# Tuning a minibinder against an archaeal TFIIB domain

We began with an 83-residue minibinder of three helices, set against a transcription factor TFIIB cyclin-like domain-containing protein from a Nitrosopumilales archaeon. Every pose and every effect on binding described here was predicted by computer, with no laboratory test behind it.

Target sequence, possibly one domain of the protein: MVIELDIRIPTVDPIKCIARIANQINLNQKIKQKAIKIMNAAIKSALSAGKSPMGLAASTLYLSCLINGCNNMGQTVFAQTAGVTEVTIRNICKNLRNHLDLS

Starting binder: SARLARAEAIRAEFDDLAAEAKRLGARDAMDDVDDALNFLYIIIQSLRAGDFEVFSLDQMEDMLGELERTARRVRRRLRRRRQ

In silico complex, binder last:
């Protein structure tokens, strides 16, 4: 049975979460692009399941900043902007580092 | 629109490069192509929907230029592997 409803099913898009955080704290385009690359790799590797979309987004942006050499931002800024704890970001970053090649 | 047509042409070029990179087993070229296709998907979807939350129009223009340069770089790399 096919149901055709003109109702948008709300979904949480992690790429839009990255954009919202990055735009709110005015991160440059290269940071945003690298975070999107990390997010896509995490989704492809099934590392996103069971994790907060905002926590994932904040974590990918934090890792992107470290990789691109903008180390003047700590986890606190990303946690506050995303509405998650620093513990959440730390745990997600550890998981991503353990399973992805982030170089 | 002209921007959408440009983005779709660049995607077609990367589809061709992906096929050639796969034939040649060029793993590093495949990474560049996969990244490019992921970004082109976002750009094309955004242009079709008129949704510029992820990338502004100015950011998309910069990205399309970078993607055109990437396509030329990948093509040169694949040409060298064929030799």
């Amino acid at each position: 049975m096919v149901i055709e409803l003109d109702i948008r099913i709300p979904t949480v898009d992690p790429i839009k979460c990255i954009a919202r955080i990055a735009n709110q704290i005015n991160l440059n385009q290269k940071i945003k692009q690298k975070a999107i690359k990390i997010m896509n790799a995490a989704i492809k590797s099934a590392l996103s399941a069971g994790k907060s979309p905002m926590g994932l987004a904040a974590s990918t942006l934090y890792l992107s900043c470290l990789i691109n050499g903008c180390n003047n931002m700590g986890q606190t800024v990303f946690a506050q902007t995303a509405g998650v704890t620093e513990v959440t970001i730390r745990n997600i970053c550890k998981n991503l580092r353990n399973h992805l090649d982030l170089s | 629109s002209a921007r959408l047509a440009r983005a779709e042409a660049i995607r077609a070029e990367f589809d061709d490069l992906a096929a050639e990179a796969k034939r040649l087993g060029a793993r590093d070229a495949m990474d560049d192509v996969d990244d490019a296709l992921n970004f082109l998907y976002i750009i094309i979807q955004s242009l079709r929907a008129g949704d510029f939350e992820v990338f502004s129009l100015d950011q998309m223009e910069d990205m399309l230029g970078e993607l055109e340069r990437t396509a030329r770089r990948v093509r040169r790399r694949l040409r060298r592997r064929r030799q």

The binder lay against a helical surface rich in positive charge. From its second helix, Asp35 formed a salt bridge with target Lys37, and Phe39 rested on Gln33, Ile36 and Lys37. In the following loop, Asp51 paired with target Lys16, and Glu53 with Lys16 and Arg20. Binder Val54 covered Ile15 and Ala19, while its neighbour Phe55 lay across Lys32, Gln33 and Ile36. From the third helix, Gln59 met target Gln29, and Met63 met Gln33.

Each round mutated the best design so far, which we will call the reference.

## Round 1: F55L

The loop mutation F55L ranked worse. Phenylalanine had spanned target Lys32, Gln33 and Ile36, but with leucine the binder took a different pose, in which this residue only grazed Ile67. The broad ring probably helped fix the original seating.

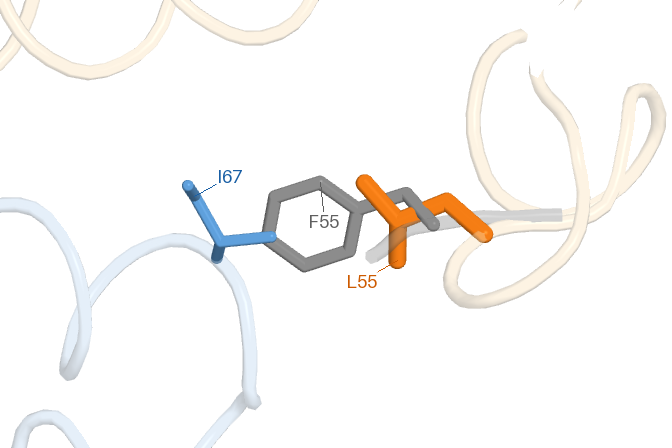
F55L near target Ile67, with the old binder laid onto the new pose; in close-ups, old side chains are gray, new ones orange and target residues blue. Only one of the repeated predictions is pictured each time, with dashes for its possible hydrogen bonds; the description keeps to bonds found in a majority of the models.

## Round 2: F39I

F39I, in the second helix, was expected to hurt badly. The ring had covered target Gln33, Ile36 and Lys37, and without it no reliable pose emerged. Isoleucine is also hydrophobic, so the likely problem was shape: a branched side chain cannot offer a flat face.

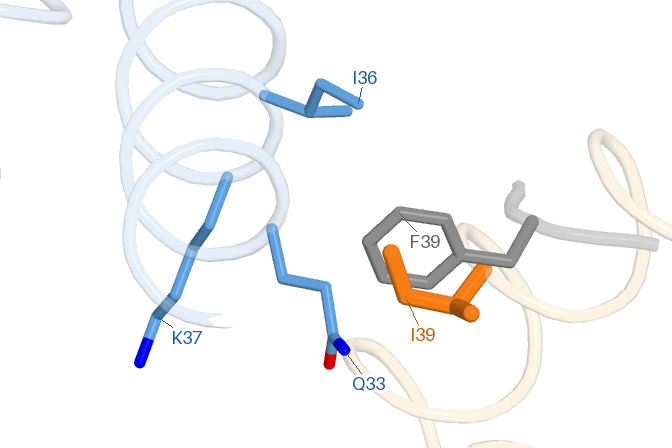
F39I beside target Gln33, Ile36 and Lys37.

## Round 3: D35N, F39L, E66V

Together, D35N, F39L and E66V ranked far worse, and the model could not place the binder with confidence. They removed the charge facing target Lys37, the ring over Ile36, and a third-helix acid that had brushed Gln33. We cannot divide the blame, though losing the ring echoed round 2.

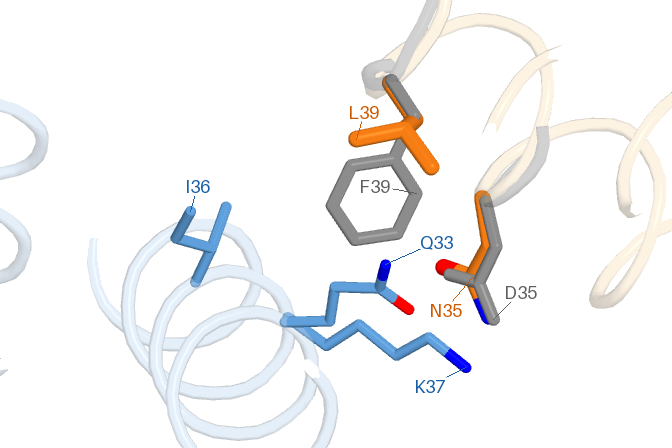
F39L and D35N, laid onto the earlier pose, with target Gln33, Ile36 and Lys37.

## Round 4: D35N, F39Q, E53D

The combination of D35N, F39Q and E53D also ranked far worse, leaving the pose uncertain. Again the acid facing target Lys37 and the ring were gone. Aspartate kept the loop's charge at position 53, but may have been too short to reach both Lys16 and Arg20.

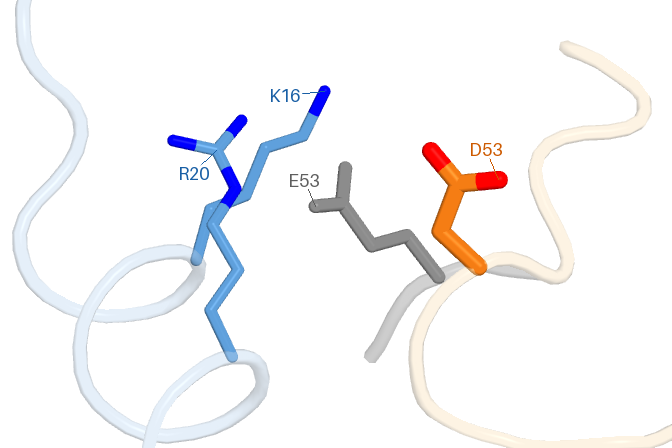
E53D, laid onto the earlier pose, with target Lys16 and Arg20.

## Round 5: E53R

On its own, E53R was expected to hurt greatly. Glutamate had bridged target Lys16 and Arg20, and arginine gave no dependable pose. A positive charge facing two others would plausibly turn attraction into repulsion.

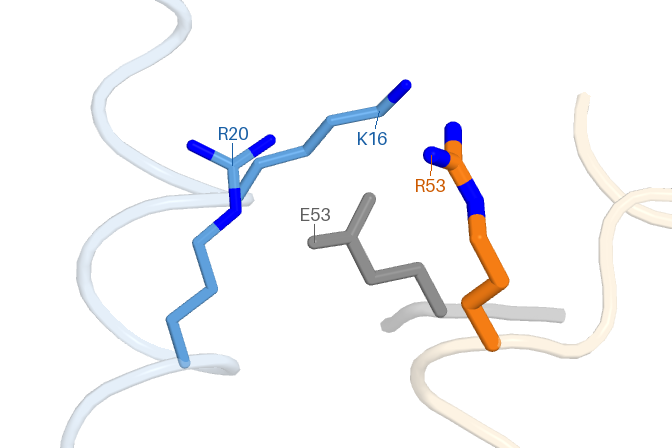
E53R, laid onto the earlier pose, with target Lys16 and Arg20.

## Round 6: D35S, F39L, D51L

With D35S, F39L and D51L, the design ranked far worse and found no convincing placement. It gave up the ring along with salt bridges to target Lys37 and Lys16, so no single loss could be held responsible.

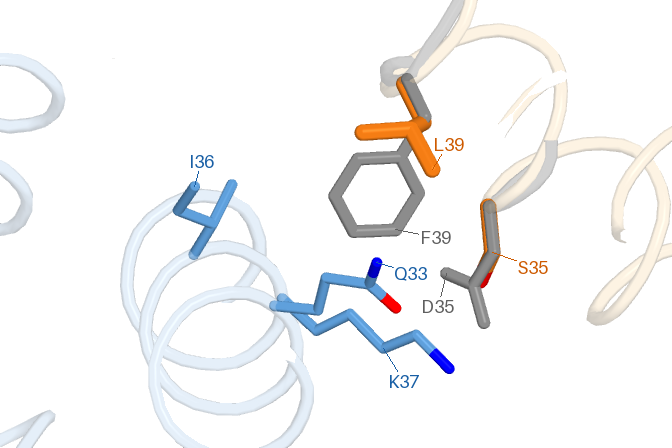
F39L and D35S, laid onto the earlier pose, with target Gln33, Ile36 and Lys37.

## Round 7: D34E, E53R, V54F

D34E, E53R and V54F ranked far worse as a group, again without a trustworthy pose. Binder Asp34 had only skimmed target Lys44, while phenylalanine may have crowded valine's place over Ile15 and Ala19. The charge reversal at 53, however, had been enough by itself.

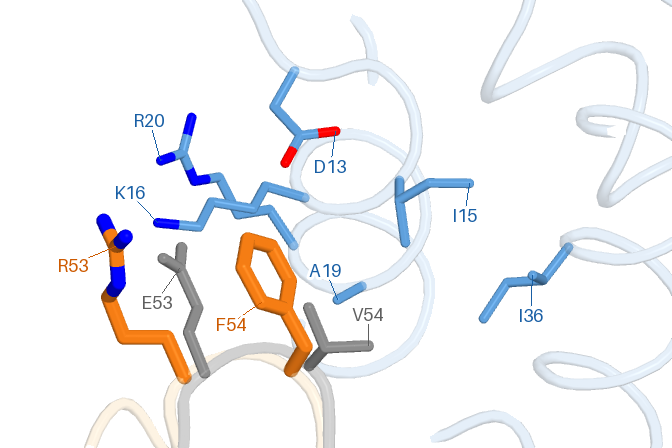
V54F and E53R, laid onto the earlier pose, with target residues including Ile15, Lys16, Ala19 and Arg20.

## Round 8: N38L, F39H, V54E

N38L, F39H and V54E ranked far better and became the new reference. In the second helix, Asn38 had scarcely reached target Asn40, whereas leucine settled against both Ile36 and Asn40. His39 kept a flat ring on Gln33 and Ile36 and added a hydrogen bond to the backbone of Gln33.

In the loop, Glu54 traded packing on Ile15 and Ala19 for a salt bridge with Lys16, retaining the backbone hydrogen bond to Lys32. Binder Ile42 also gained contact with Ile36, and Phe55 with Gln29. Fuller burial of Ile36 was a plausible benefit, but this round could not separate the mutations.

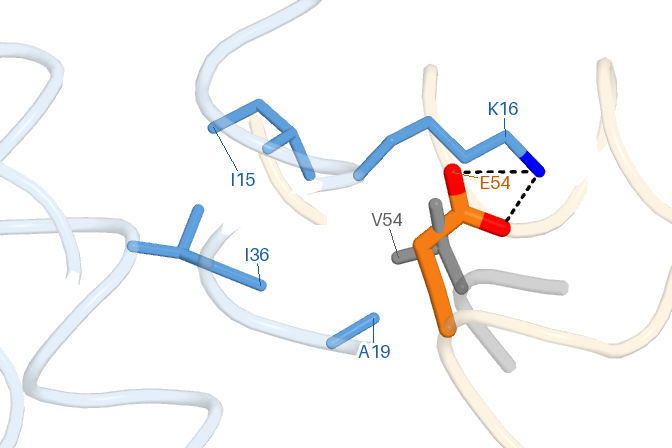
V54E with target Ile15, Lys16, Ala19 and Ile36.

## Round 9: D62T

D62T, in the third helix, ranked far worse, with no reliable pose. Aspartate had made only glancing contact with target Gln29, so the contacts did not explain this. Lost negative charge or threonine's poorer fit in a helix might have mattered.

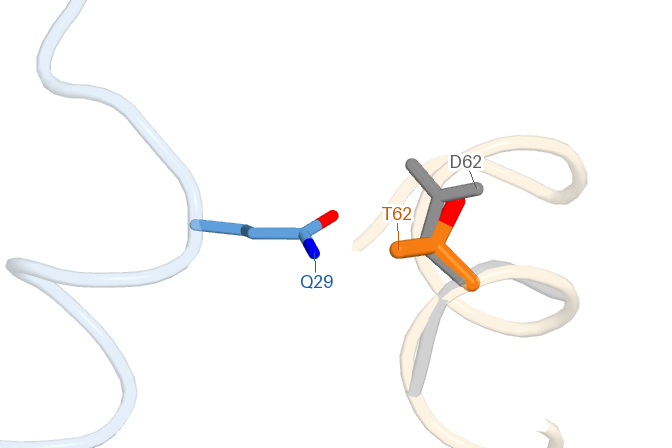
D62T, laid onto the earlier pose, with target Gln29.

## Round 10: D35S, Q59E, E66D

D35S, Q59E and E66D were expected to help, and all were carried forward. Glu59 stayed on target Gln29 and turned glutamine's hydrogen bond with Lys32 into a salt bridge. Ser35 leaned on Lys37, as aspartate had in the reference, and Asp66 preserved the salt bridge Glu66 had by then formed with Lys30. The new charge pair was a likely contributor, though never tested alone.

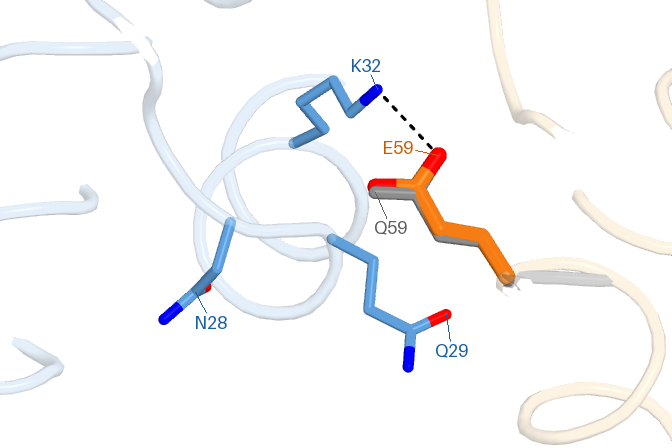
Q59E with target Asn28, Gln29 and Lys32.

## Round 11: E54V

Restoring valine with E54V ranked better, updating the reference again. The salt bridge to target Lys16 disappeared, but valine touched Ile15, Lys16 and Ala19 and kept the backbone hydrogen bond to Lys32. With other loop acids already serving Lys16, covering the nonpolar patch was apparently worth more. This suggested that round 8 owed its gain to the mutations at 38 and 39.

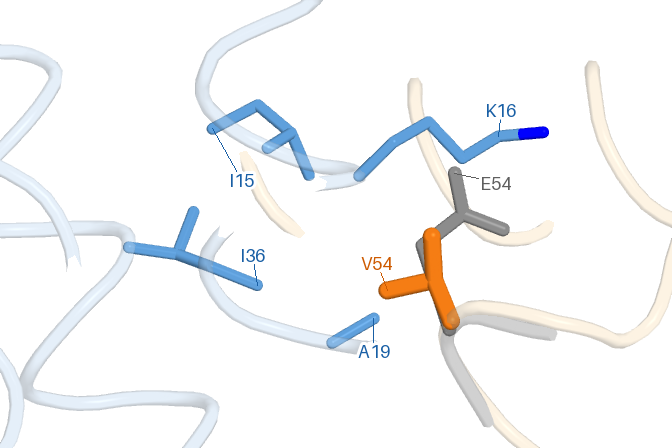
E54V with target Ile15, Lys16, Ala19 and Ile36.

## Round 12: Y41L, V54K, D62T

Y41L, V54K and D62T were expected to hurt severely, and the pose became uncertain. Binder Tyr41 had no lasting target contact, while Lys54 would put a positive charge beside target Lys16. Since D62T had already done comparable harm alone, the lysine's own cost stayed unknown.

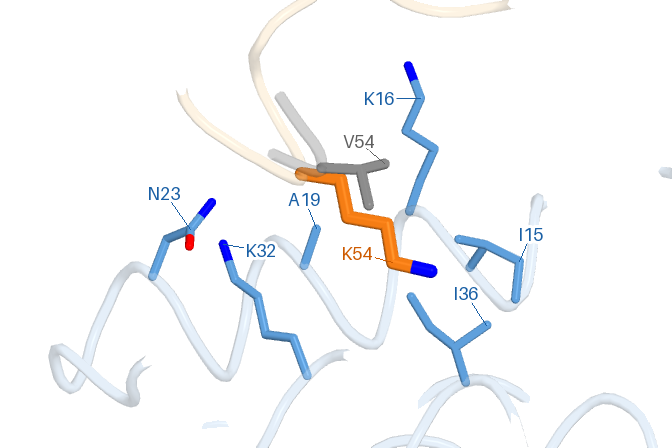
V54K, laid onto the earlier pose, with target residues including Ile15, Lys16 and Ala19.

## Round 13: A18G

A18G ranked about level with the reference and was not kept. Neither alanine nor glycine at this first-helix position held a steady contact with the target.

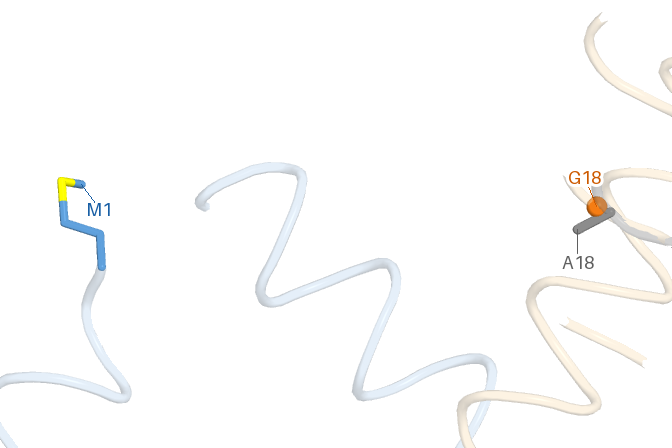
A18G, shown with target Met1.

## Round 14: A18I

The bulkier A18I likewise left the ranking essentially unchanged, and alanine stayed. Isoleucine made no lasting contact either, suggesting that size mattered little here.

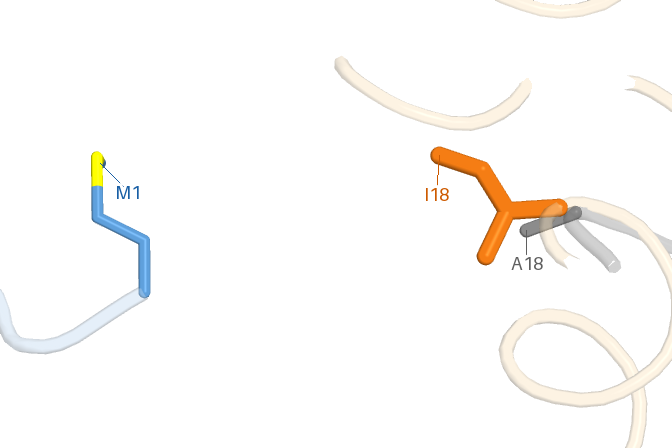
A18I, shown with target Met1.

## Round 15: V33A, D34N, E59H

V33A, D34N and E59H ranked far worse. His59 still touched target Gln29 and hydrogen-bonded to it, but the salt bridge with Lys32 was lost, as was one between binder Asp31 and target Lys37. Binder positions 33 and 34 made no steady contacts before or after. Weaker charge pairing was a reasonable explanation, though the smaller Ala33 might also have loosened the fold.

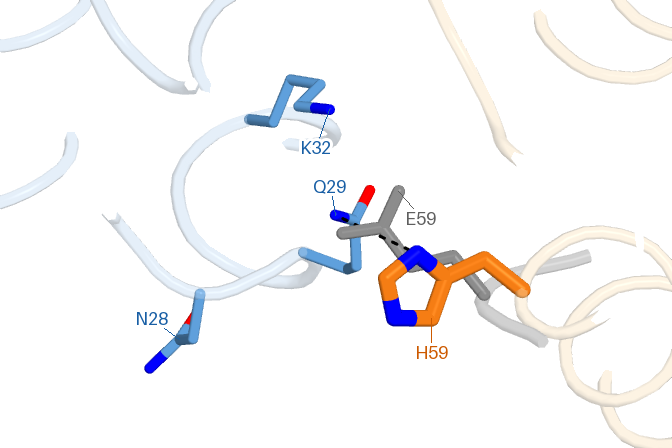
E59H with target Asn28, Gln29 and Lys32.

## Round 16: L37I, L38S, D51E

L37I, L38S and D51E were expected to hurt considerably. Ser38 hydrogen-bonded to target Asn40 but gave up leucine's packing on Ile36. Glu51 still paired with Lys16, yet binder Glu53 and Val54 both lost their contacts with that lysine. Binder position 37 stayed out of steady contact. Uncovering Ile36, disturbing the loop, or both could have accounted for the drop.

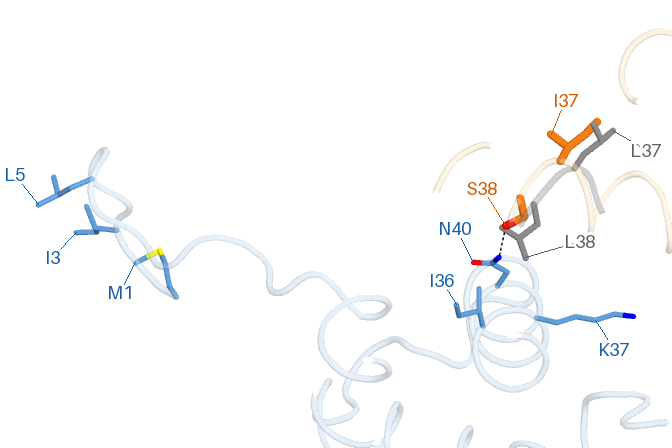
L38S and L37I with target residues including Ile36, Lys37 and Asn40.

## What this target wants

The best design came from round 11 and carried D35S, N38L, F39H, Q59E and E66D. It ranked far better than the start, with a confidently predicted interface.

Final binder: SARLARAEAIRAEFDDLAAEAKRLGARDAMDDVDSALLHLYIIIQSLRAGDFEVFSLDEMEDMLGDLERTARRVRRRLRRRRQ

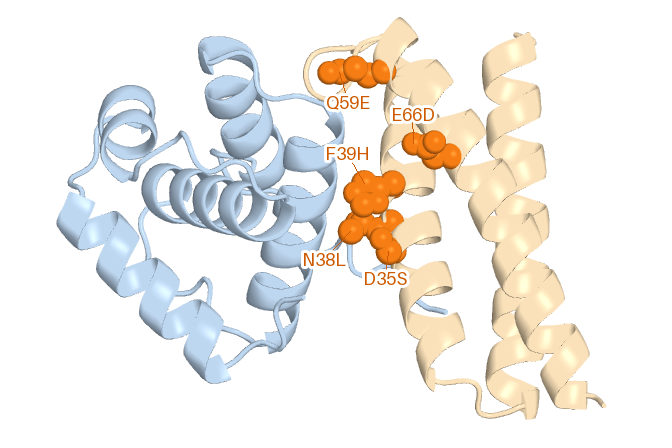
The final complex, with the target pale blue, the binder pale orange and side chains that differ from the start as orange spheres.

The predictions favored a packed centre around target Gln33 and Ile36. On the binder, that meant flat rings at 39 and 55, with histidine at 39 able to bond to the target's backbone, supported by hydrophobic Leu38, Ile42 and Met63. A compact valine at 54 suited target Ile15 and Ala19.

Around that centre, they favored binder acids facing the target's positive charges: Asp51 and Glu53 for Lys16, Glu53 also for Arg20, Glu59 for Lys32, Asp66 for Lys30, and Asp31 for Lys37.

The clearest things to avoid, each tested alone, were isoleucine at 39, leucine at 55, arginine at 53, and threonine at 62, a position that mattered despite hardly touching the target.